An arginine, its positive charge set among largely nonpolar and aromatic side chains, marked the binding site on the target, an HTH AraC/XylS-type domain-containing protein from Hyphomicrobiales. The binder was a helical minibinder of 93 residues. All structures were computed, and each effect on binding was judged by a model's score for the interface rather than by experiment.

Target sequence: MLSLEEIASGAGISVNSLQRLFHAAHGTTVFHYIRTQRLEQARLALESGDVSIAQAAYVAGYTSAANFSTAFKRRFGFTPKQSRQG

Starting binder sequence: DKEKEKETVEFIKIYLNVVIQVEANEALYKRNKFKNPQQRRSFILSIIALISAGIPPLETFKRTHKVSEKISKAVNKLVSFLEKVKKEYKKKL

Predicted starting complex, target first:
Amino acid sequence: MLSLEEIASGAGISVNSLQRLFHAAHGTTVFHYIRTQRLEQARLALESGDVSIAQAAYVAGYTSAANFSTAFKRRFGFTPKQSRQG
Amino acid sequence: DKEKEKETVEFIKIYLNVVIQVEANEALYKRNKFKNPQQRRSFILSIIALISAGIPPLETFKRTHKVSEKISKAVNKLVSFLEKVKKEYKKKL
Repeated sequence: MLSLEEIASGAGISVNSLQRLFHAAHGTTVFHYIRTQRLEQARLALESGDVSIAQAAYVAGYTSAANFSTAFKRRFGFTPKQSRQG
Repeated sequence: DKEKEKETVEFIKIYLNVVIQVEANEALYKRNKFKNPQQRRSFILSIIALISAGIPPLETFKRTHKVSEKISKAVNKLVSFLEKVKKEYKKKL
């Protein structure tokens, strides 16, 4: 699992600097960016093959399919079920 | 330095994009109950291809941005890690 410390260390900056720079560039925290990118991966998995909604939730880092579906719909404007159906 | 800050953010985005994609596909591989050896082999090959596709953008970024020594070392570490993971999946074939 990615940690803010590992990311900051790899880029040669402090965690505080990482958060400040990322917020200035993207308007979000690094953690929120990671969550958004994981939702993108879950969407790709749903669209590309035989991936259950539970598997997609796991890819996105969610333990609850309900919480995953809520976050997914908030991000994309449609549910995981709708994403699978097109 | 604003330019070096933009460079750092760009590197972090490339880093996260590659790592998150690899993690997602590893998670799917570990949970998959493959029906036959061809299905398993095809999935492994797709992971190898994904990792392989992640390396050139990192090398191009390093080359085209005249990056700091610290960022250059970070790129080299990530490429080395990706090569190691790729070798591990090749062994599963």

In the starting complex, binder helix 1 ran along the site. Its Val9, Ile12 and Leu16 met a patch that included target Ile7, Leu18, Phe22, Tyr33 and Ile34. Farther along, binder Glu23 formed a salt bridge with the arginine, target Arg38, and binder Leu28 rested on target Val51 and Val59. Helix 3 reached target Ala11 and Gly12. Every substitution was in the binder, and each mutant was built from and compared with the baseline, the best design up to that point.

The first mutant had alanine in place of Val9, a helix 1 residue that lay against target Leu21, Phe22 and Ala25. Predicted affinity was higher, and this mutant became the baseline. Ala9 kept the Leu21 contact and made a backbone hydrogen bond to target His26, while binder Asn17 gained a hydrogen bond to target Tyr33. The smaller, helix-favoring residue may have let the helix settle more closely.

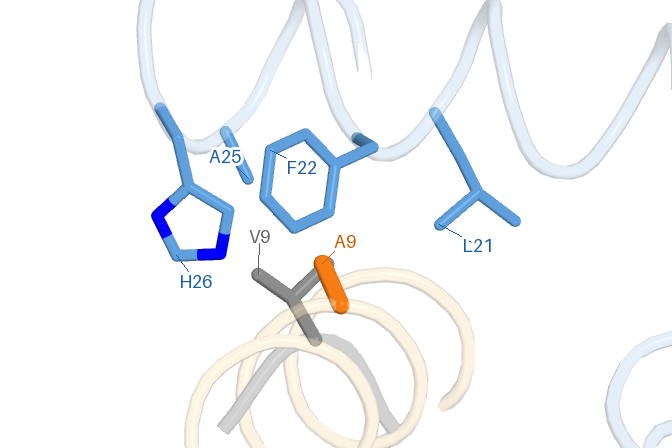
Alanine in place of Val9 beside target Leu21, Phe22, Ala25 and His26, with the old side chain gray, the new one orange and target residues blue. Here and below, any dashes link polar atoms that lie close in one sampled model; only those that persist from model to model count as bonds in the text.

The next mutant combined valine in place of Ala24, lysine in place of Leu28 and phenylalanine in place of Lys70. Ala24 had touched target Gln41, Leu28 had covered target Val51 and Val59, and Lys70 had grazed target Ala11 and Gly12. By the score, it was far inferior. Val24 added target Val59 and Phe70 met target Ile7 and Gly10, but Lys28 only brushed target Ala45 and Val59, and binder Gln21 left target Gln41. A charge on the valine patch was a plausible cost, though it was not tested alone.

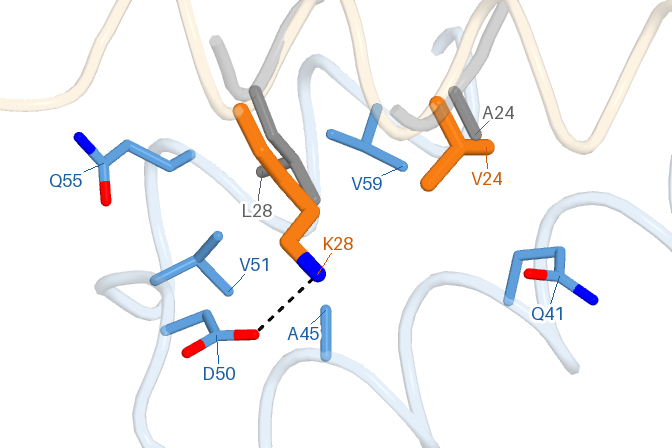
Lysine in place of Leu28 and valine in place of Ala24, with target Gln41, Ala45, Val51 and Val59.

Tyrosine in place of Asn17 was tested with leucine in place of Asn32 and glutamate in place of Lys77. Asn17 had hydrogen-bonded to target Tyr33, the loop residue Asn32 had skimmed target Gln55, and Lys77 on helix 3 had no lasting target contact. Predicted affinity fell sharply. Tyr17 made only glancing contact with target Tyr33 and Gln37, Leu32 did the same with target Asp50 and Val51, and Glu77 stayed clear. Losing the hydrogen bond without gaining firm packing may have contributed.

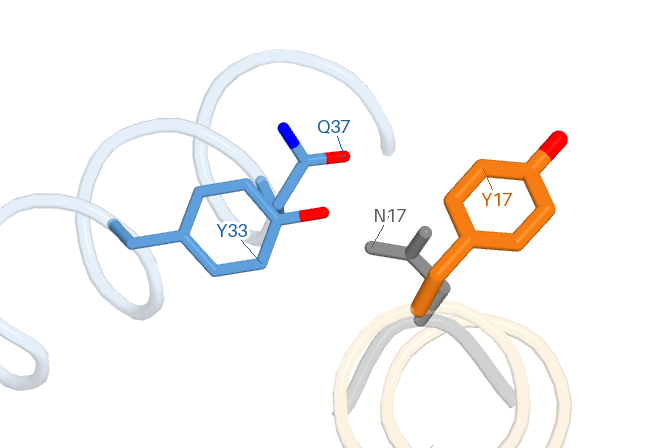
Tyrosine in place of Asn17, with target Tyr33 and Gln37.

Another mutant carried alanine in place of Glu5, glutamine in place of Leu16 and lysine in place of Arg31. Glu5 had lightly touched target Leu21, and Leu16 had sat against target Tyr33 and Ile34. Arg31 had lain on target Tyr58, with a backbone hydrogen bond to target Gln55. The combination proved far inferior by the score. No reliable binding mode emerged, so new contacts could not be assigned. A polar amide on the hydrophobic patch was one possible cause.

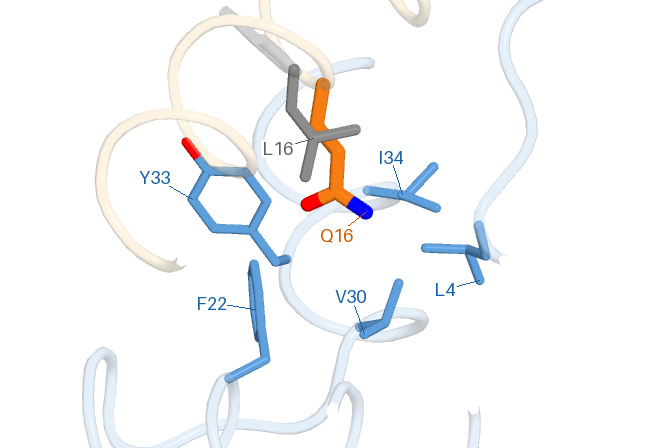
Glutamine in place of Leu16, with target Phe22, Val30, Tyr33 and Ile34.

Leucine in place of Glu5, arginine in place of Tyr15 and valine in place of Gln39 came next. Glu5 had grazed target Leu21, Tyr15 had leaned on target Ile7, and Gln39 on helix 2 had just reached target Asp50. This mutant had much lower predicted affinity. Leu5 packed against Leu21, and Arg15 kept Ile7 while adding hydrogen bonds to the backbone of target Met1 and Glu6. Val39 had no stable partner. These mostly favorable-looking contacts did not explain the decline.

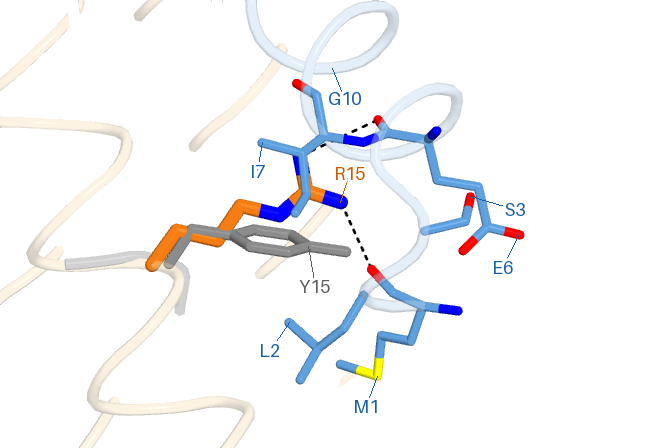
Arginine in place of Tyr15, with target Met1, Glu6 and Ile7.

A single substitution put lysine in place of Ala74, a helix 3 residue with no persistent target contact. The mutant was superior by the score and was adopted as the baseline. Lys74 lay along target Gly10 and Ala11 and hydrogen-bonded to the Gly10 backbone. Its long, flexible chain apparently spanned a gap that alanine could not, bringing an amino group to an accessible carbonyl.

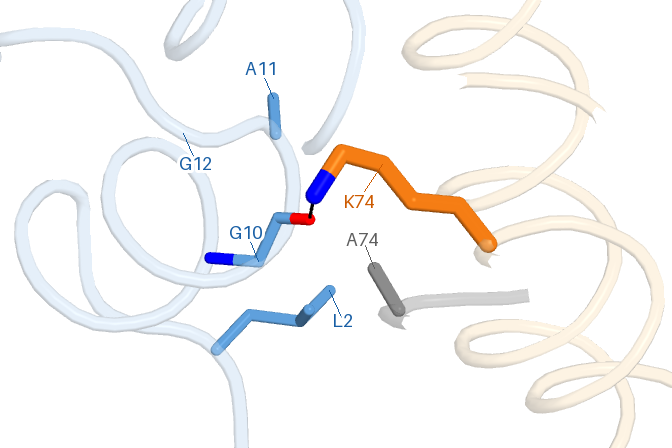
Lysine in place of Ala74, with target Gly10, Ala11 and Gly12.

Alanine in place of Glu5 was then paired with asparagine in place of Leu16 and leucine in place of Ile20. Glu5 had contacted target Leu21, Leu16 had nestled among target Ile7, Phe22, Tyr33 and Ile34, and Ile20 had met target Leu2, Ile34, Gln37 and Arg38. Predicted affinity was far lower, and the complex could not be modelled with confidence. This again suggested that a polar side chain was unsuited to position 16, although both such mutants also carried Ala5.

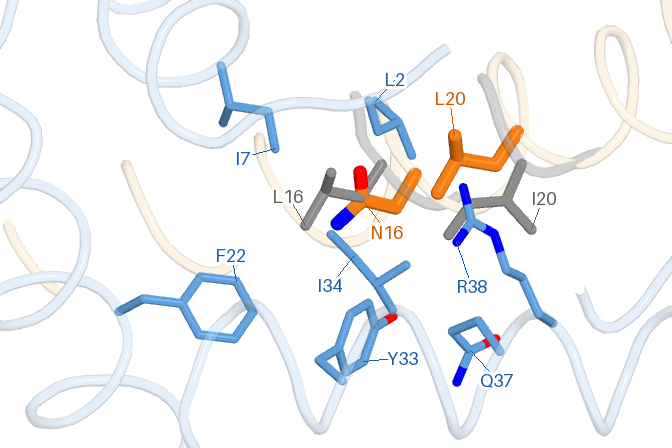
Leucine in place of Ile20 and asparagine in place of Leu16, overlaid on the earlier design's pose with target Leu2, Phe22, Tyr33, Ile34 and Arg38.

Proline in place of Asn32 altered the loop residue that had skimmed target Gln55. The score was essentially unchanged, and the baseline was retained. Pro32 made no lasting contact, and binder Arg31 lost its hold on target Gln55 and Tyr58. This edge of the interface therefore seemed to contribute little.

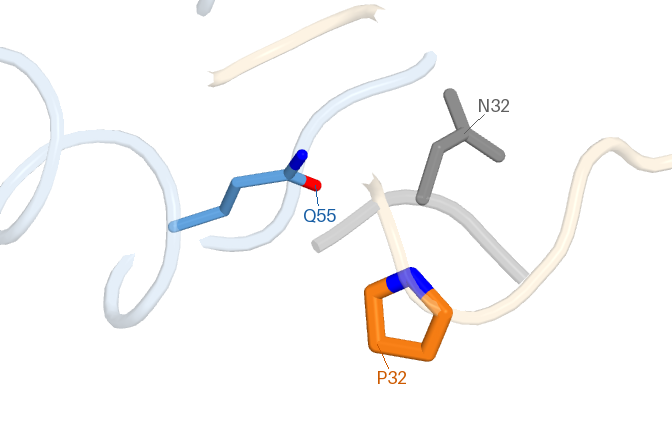
Proline in place of Asn32, with target Gln55.

The following mutant had lysine in place of Glu5, leucine in place of Gln21 and asparagine in place of Lys74. The original residues had touched target Leu21, target Gln41, and target Gly10 and Ala11, respectively. It was inferior by the score. Lys5 still met target Leu21, but the new leucine only grazed Gln41, and Asn74 lost both the packing and the backbone hydrogen bond. That agreed with a need for length at position 74, though the other substitutions may have shared the cost.

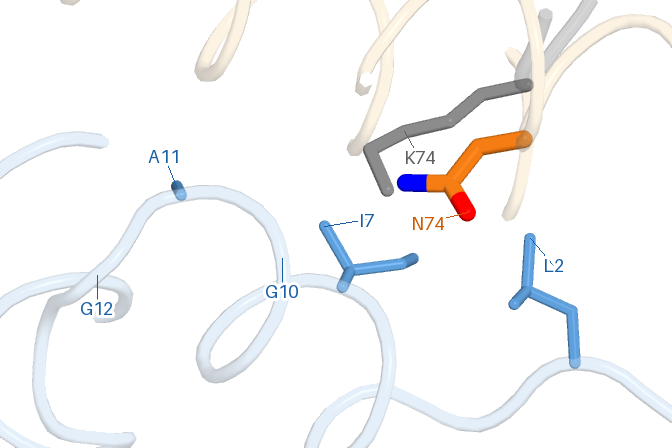
Asparagine in place of Lys74, with target Gly10, Ala11 and Gly12.

Histidine in place of Asn25 changed a helix 1 position that had not consistently reached the target. Lower predicted affinity resulted. His25 brushed target Gln41, while binder Leu28 lost contact with target Ala45. The ring may have disturbed neighboring packing while offering little of its own.

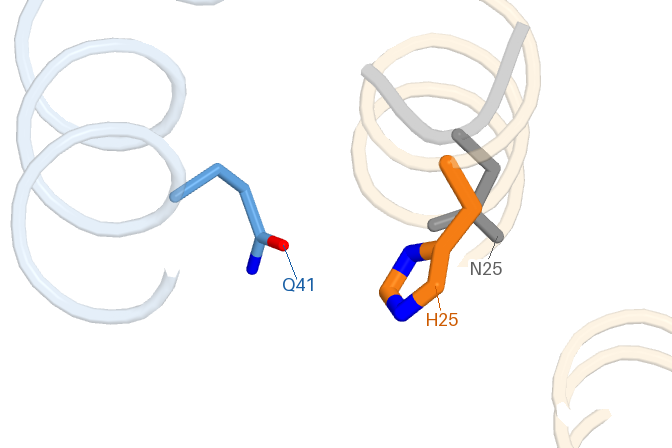
Histidine in place of Asn25, with target Gln41.

Phenylalanine in place of Lys70, which had lightly touched target Ala11 and Gly12, was next examined alone. The score placed it below the baseline. Phe70 pressed more firmly on both residues, but binder Leu28 again lost target Ala45. Such small residues probably offered a poor seat for an aromatic ring, so this substitution may also have burdened the earlier mutant that contained it.

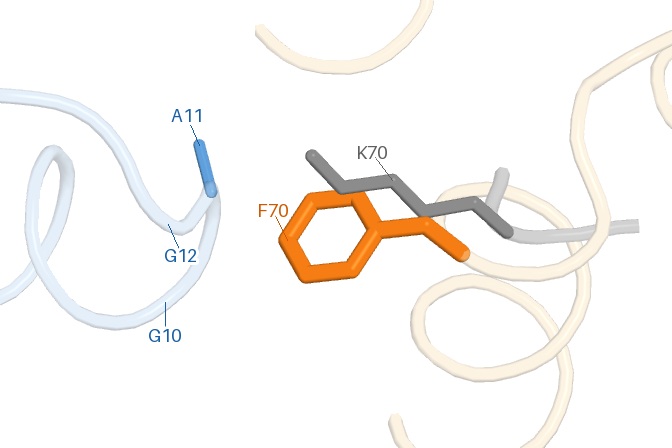
Phenylalanine in place of Lys70, with target Gly10, Ala11 and Gly12.

Glutamate in place of Lys13 reversed the charge of a side chain lying against target His26 and Tyr33. Predicted affinity dropped steeply. Glu13 kept only His26. Binder Ala9 lost its hydrogen bond to that histidine and binder Lys74 lost target Gly10, although binder Glu23 gained target Met1 and Leu2. Lysine's long chain and positive charge probably suited the aromatic rings better, helping to position the whole binder.

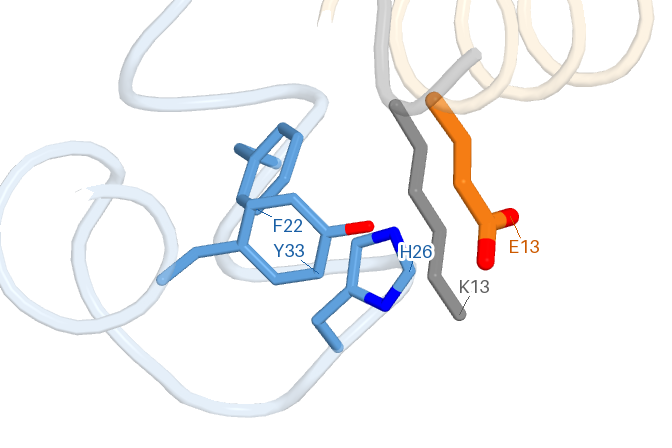
Glutamate in place of Lys13, with target Phe22, His26 and Tyr33.

Helix 1 then received leucine in place of Thr8, isoleucine in place of Leu16 and isoleucine in place of Ala27. Thr8 had touched target Leu21, Leu16 had contacted target Ile7, Phe22, Tyr33 and Ile34, and Ala27 had met target Tyr58. Superior by the score, this mutant replaced the baseline. Each position kept its partners and extended its reach: Leu8 to target Ile13, Ile16 to target Leu2, and Ile27 to target Val59. Binder Glu23 also engaged target Met1 and the Leu2 backbone, while binder Ile20 lost target Ile34 and Lys74 packed less on target Gly10. Broader nonpolar coverage was the likely benefit, but no single substitution could be credited.

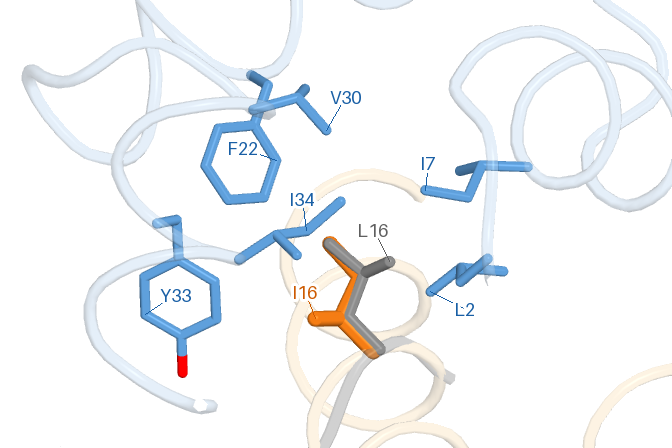
Isoleucine in place of Leu16, with target Leu2, Ile7, Phe22, Tyr33 and Ile34.

Tyrosine in place of Leu8 enlarged the residue that now covered target Ile13 and Leu21. Predicted affinity was lower. Tyr8 kept Leu21 and reached target Ala11, hydrogen-bonding to its backbone, but gave up Ile13, and binder Ile16 lost target Leu2. The new polar contact apparently did not make up for the lost aliphatic packing.

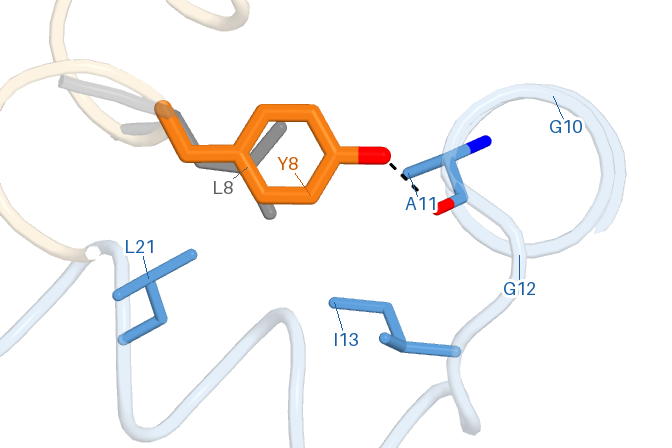
Tyrosine in place of Leu8, with target Ala11, Ile13 and Leu21.

Methionine in place of Tyr15 exchanged a ring that by then only skimmed target Leu2 and Ile7. The score was comparable, and the substitution was not carried forward. Met15 settled on Ile7, and binder Ile12 and Lys13 gained target Ile7 and Phe22, respectively. Binder Ile16 lost target Leu2, however, and Leu28 lost target Ala45, so gains and losses seemed to cancel.

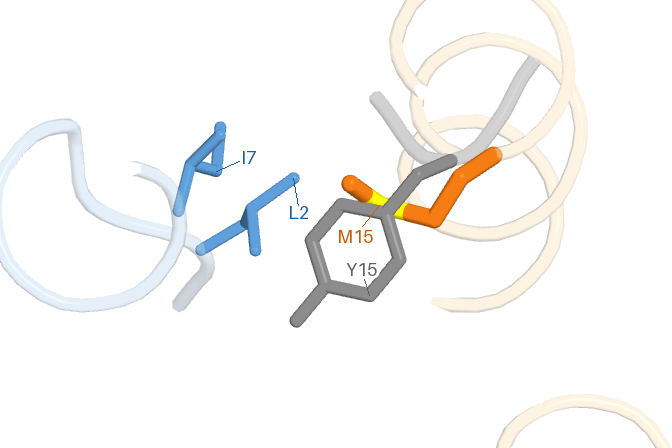
Methionine in place of Tyr15, with target Leu2 and Ile7.

Glutamine in place of Lys13 was combined with arginine in place of Glu23 and phenylalanine in place of Leu28. Lys13 had lain on target His26 and Tyr33. Glu23 had paired with target Arg38, touched target Met1 and hydrogen-bonded to the target Leu2 backbone, while Leu28 had covered target Ala45, Val51 and Val59. The mutant was markedly inferior by the score. Gln13 added a hydrogen bond to Tyr33 and Phe28 added target Gln55, but Arg23 traded all its partners for a salt bridge with target Glu6. A positive charge near Arg38 and the loss of lysine at position 13 were both plausible causes.

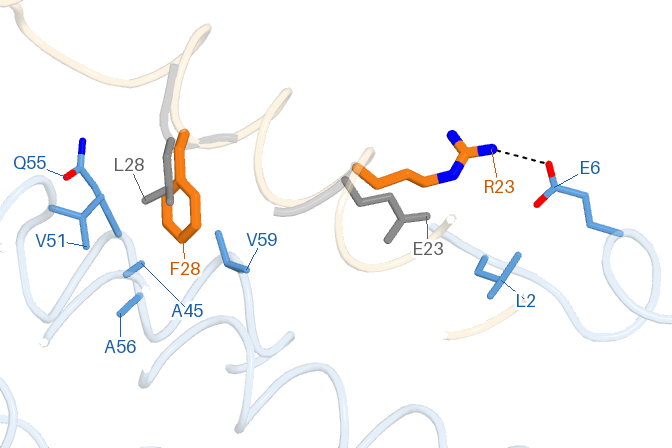
Phenylalanine in place of Leu28 and arginine in place of Glu23, with target Leu2, Glu6, Ala45, Val51 and Val59.

The best design overall carried leucine in place of Thr8, alanine in place of Val9, isoleucine in place of both Leu16 and Ala27, and lysine in place of Ala74. Its interface was modelled with confidence, and its predicted affinity was far higher than that of the starting binder.

Final binder sequence: DKEKEKELAEFIKIYINVVIQVEANEILYKRNKFKNPQQRRSFILSIIALISAGIPPLETFKRTHKVSEKISKKVNKLVSFLEKVKKEYKKKL

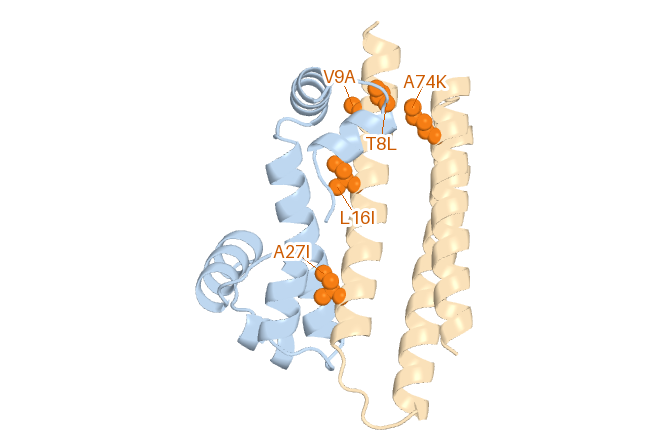
The final complex, with the target pale blue, the binder pale orange and side chains that differ from the start as orange spheres.

For this target, the predictions favored a long helix with aliphatic side chains at binder positions 8, 12, 16 and 20, covering the surface around target Leu2, Ile7, Leu21, Phe22 and Tyr33, and at 27 and 28, covering target Val51, Tyr58 and Val59. Single substitutions supported a small residue at position 9, lysine at 13 against target His26 and Tyr33, and lysine at 74 reaching the target Gly10 backbone. Combined substitutions suggested, less firmly, keeping Asn17 for target Tyr33 and Glu23 for target Arg38, and avoiding polar residues at 16 or a charge at 28. Methionine at 15 and proline at 32 were tolerated. The predictions disfavored an acid at 13 and the aromatic rings tried at 8, 25 and 70, where new local contacts came with losses elsewhere along the helix.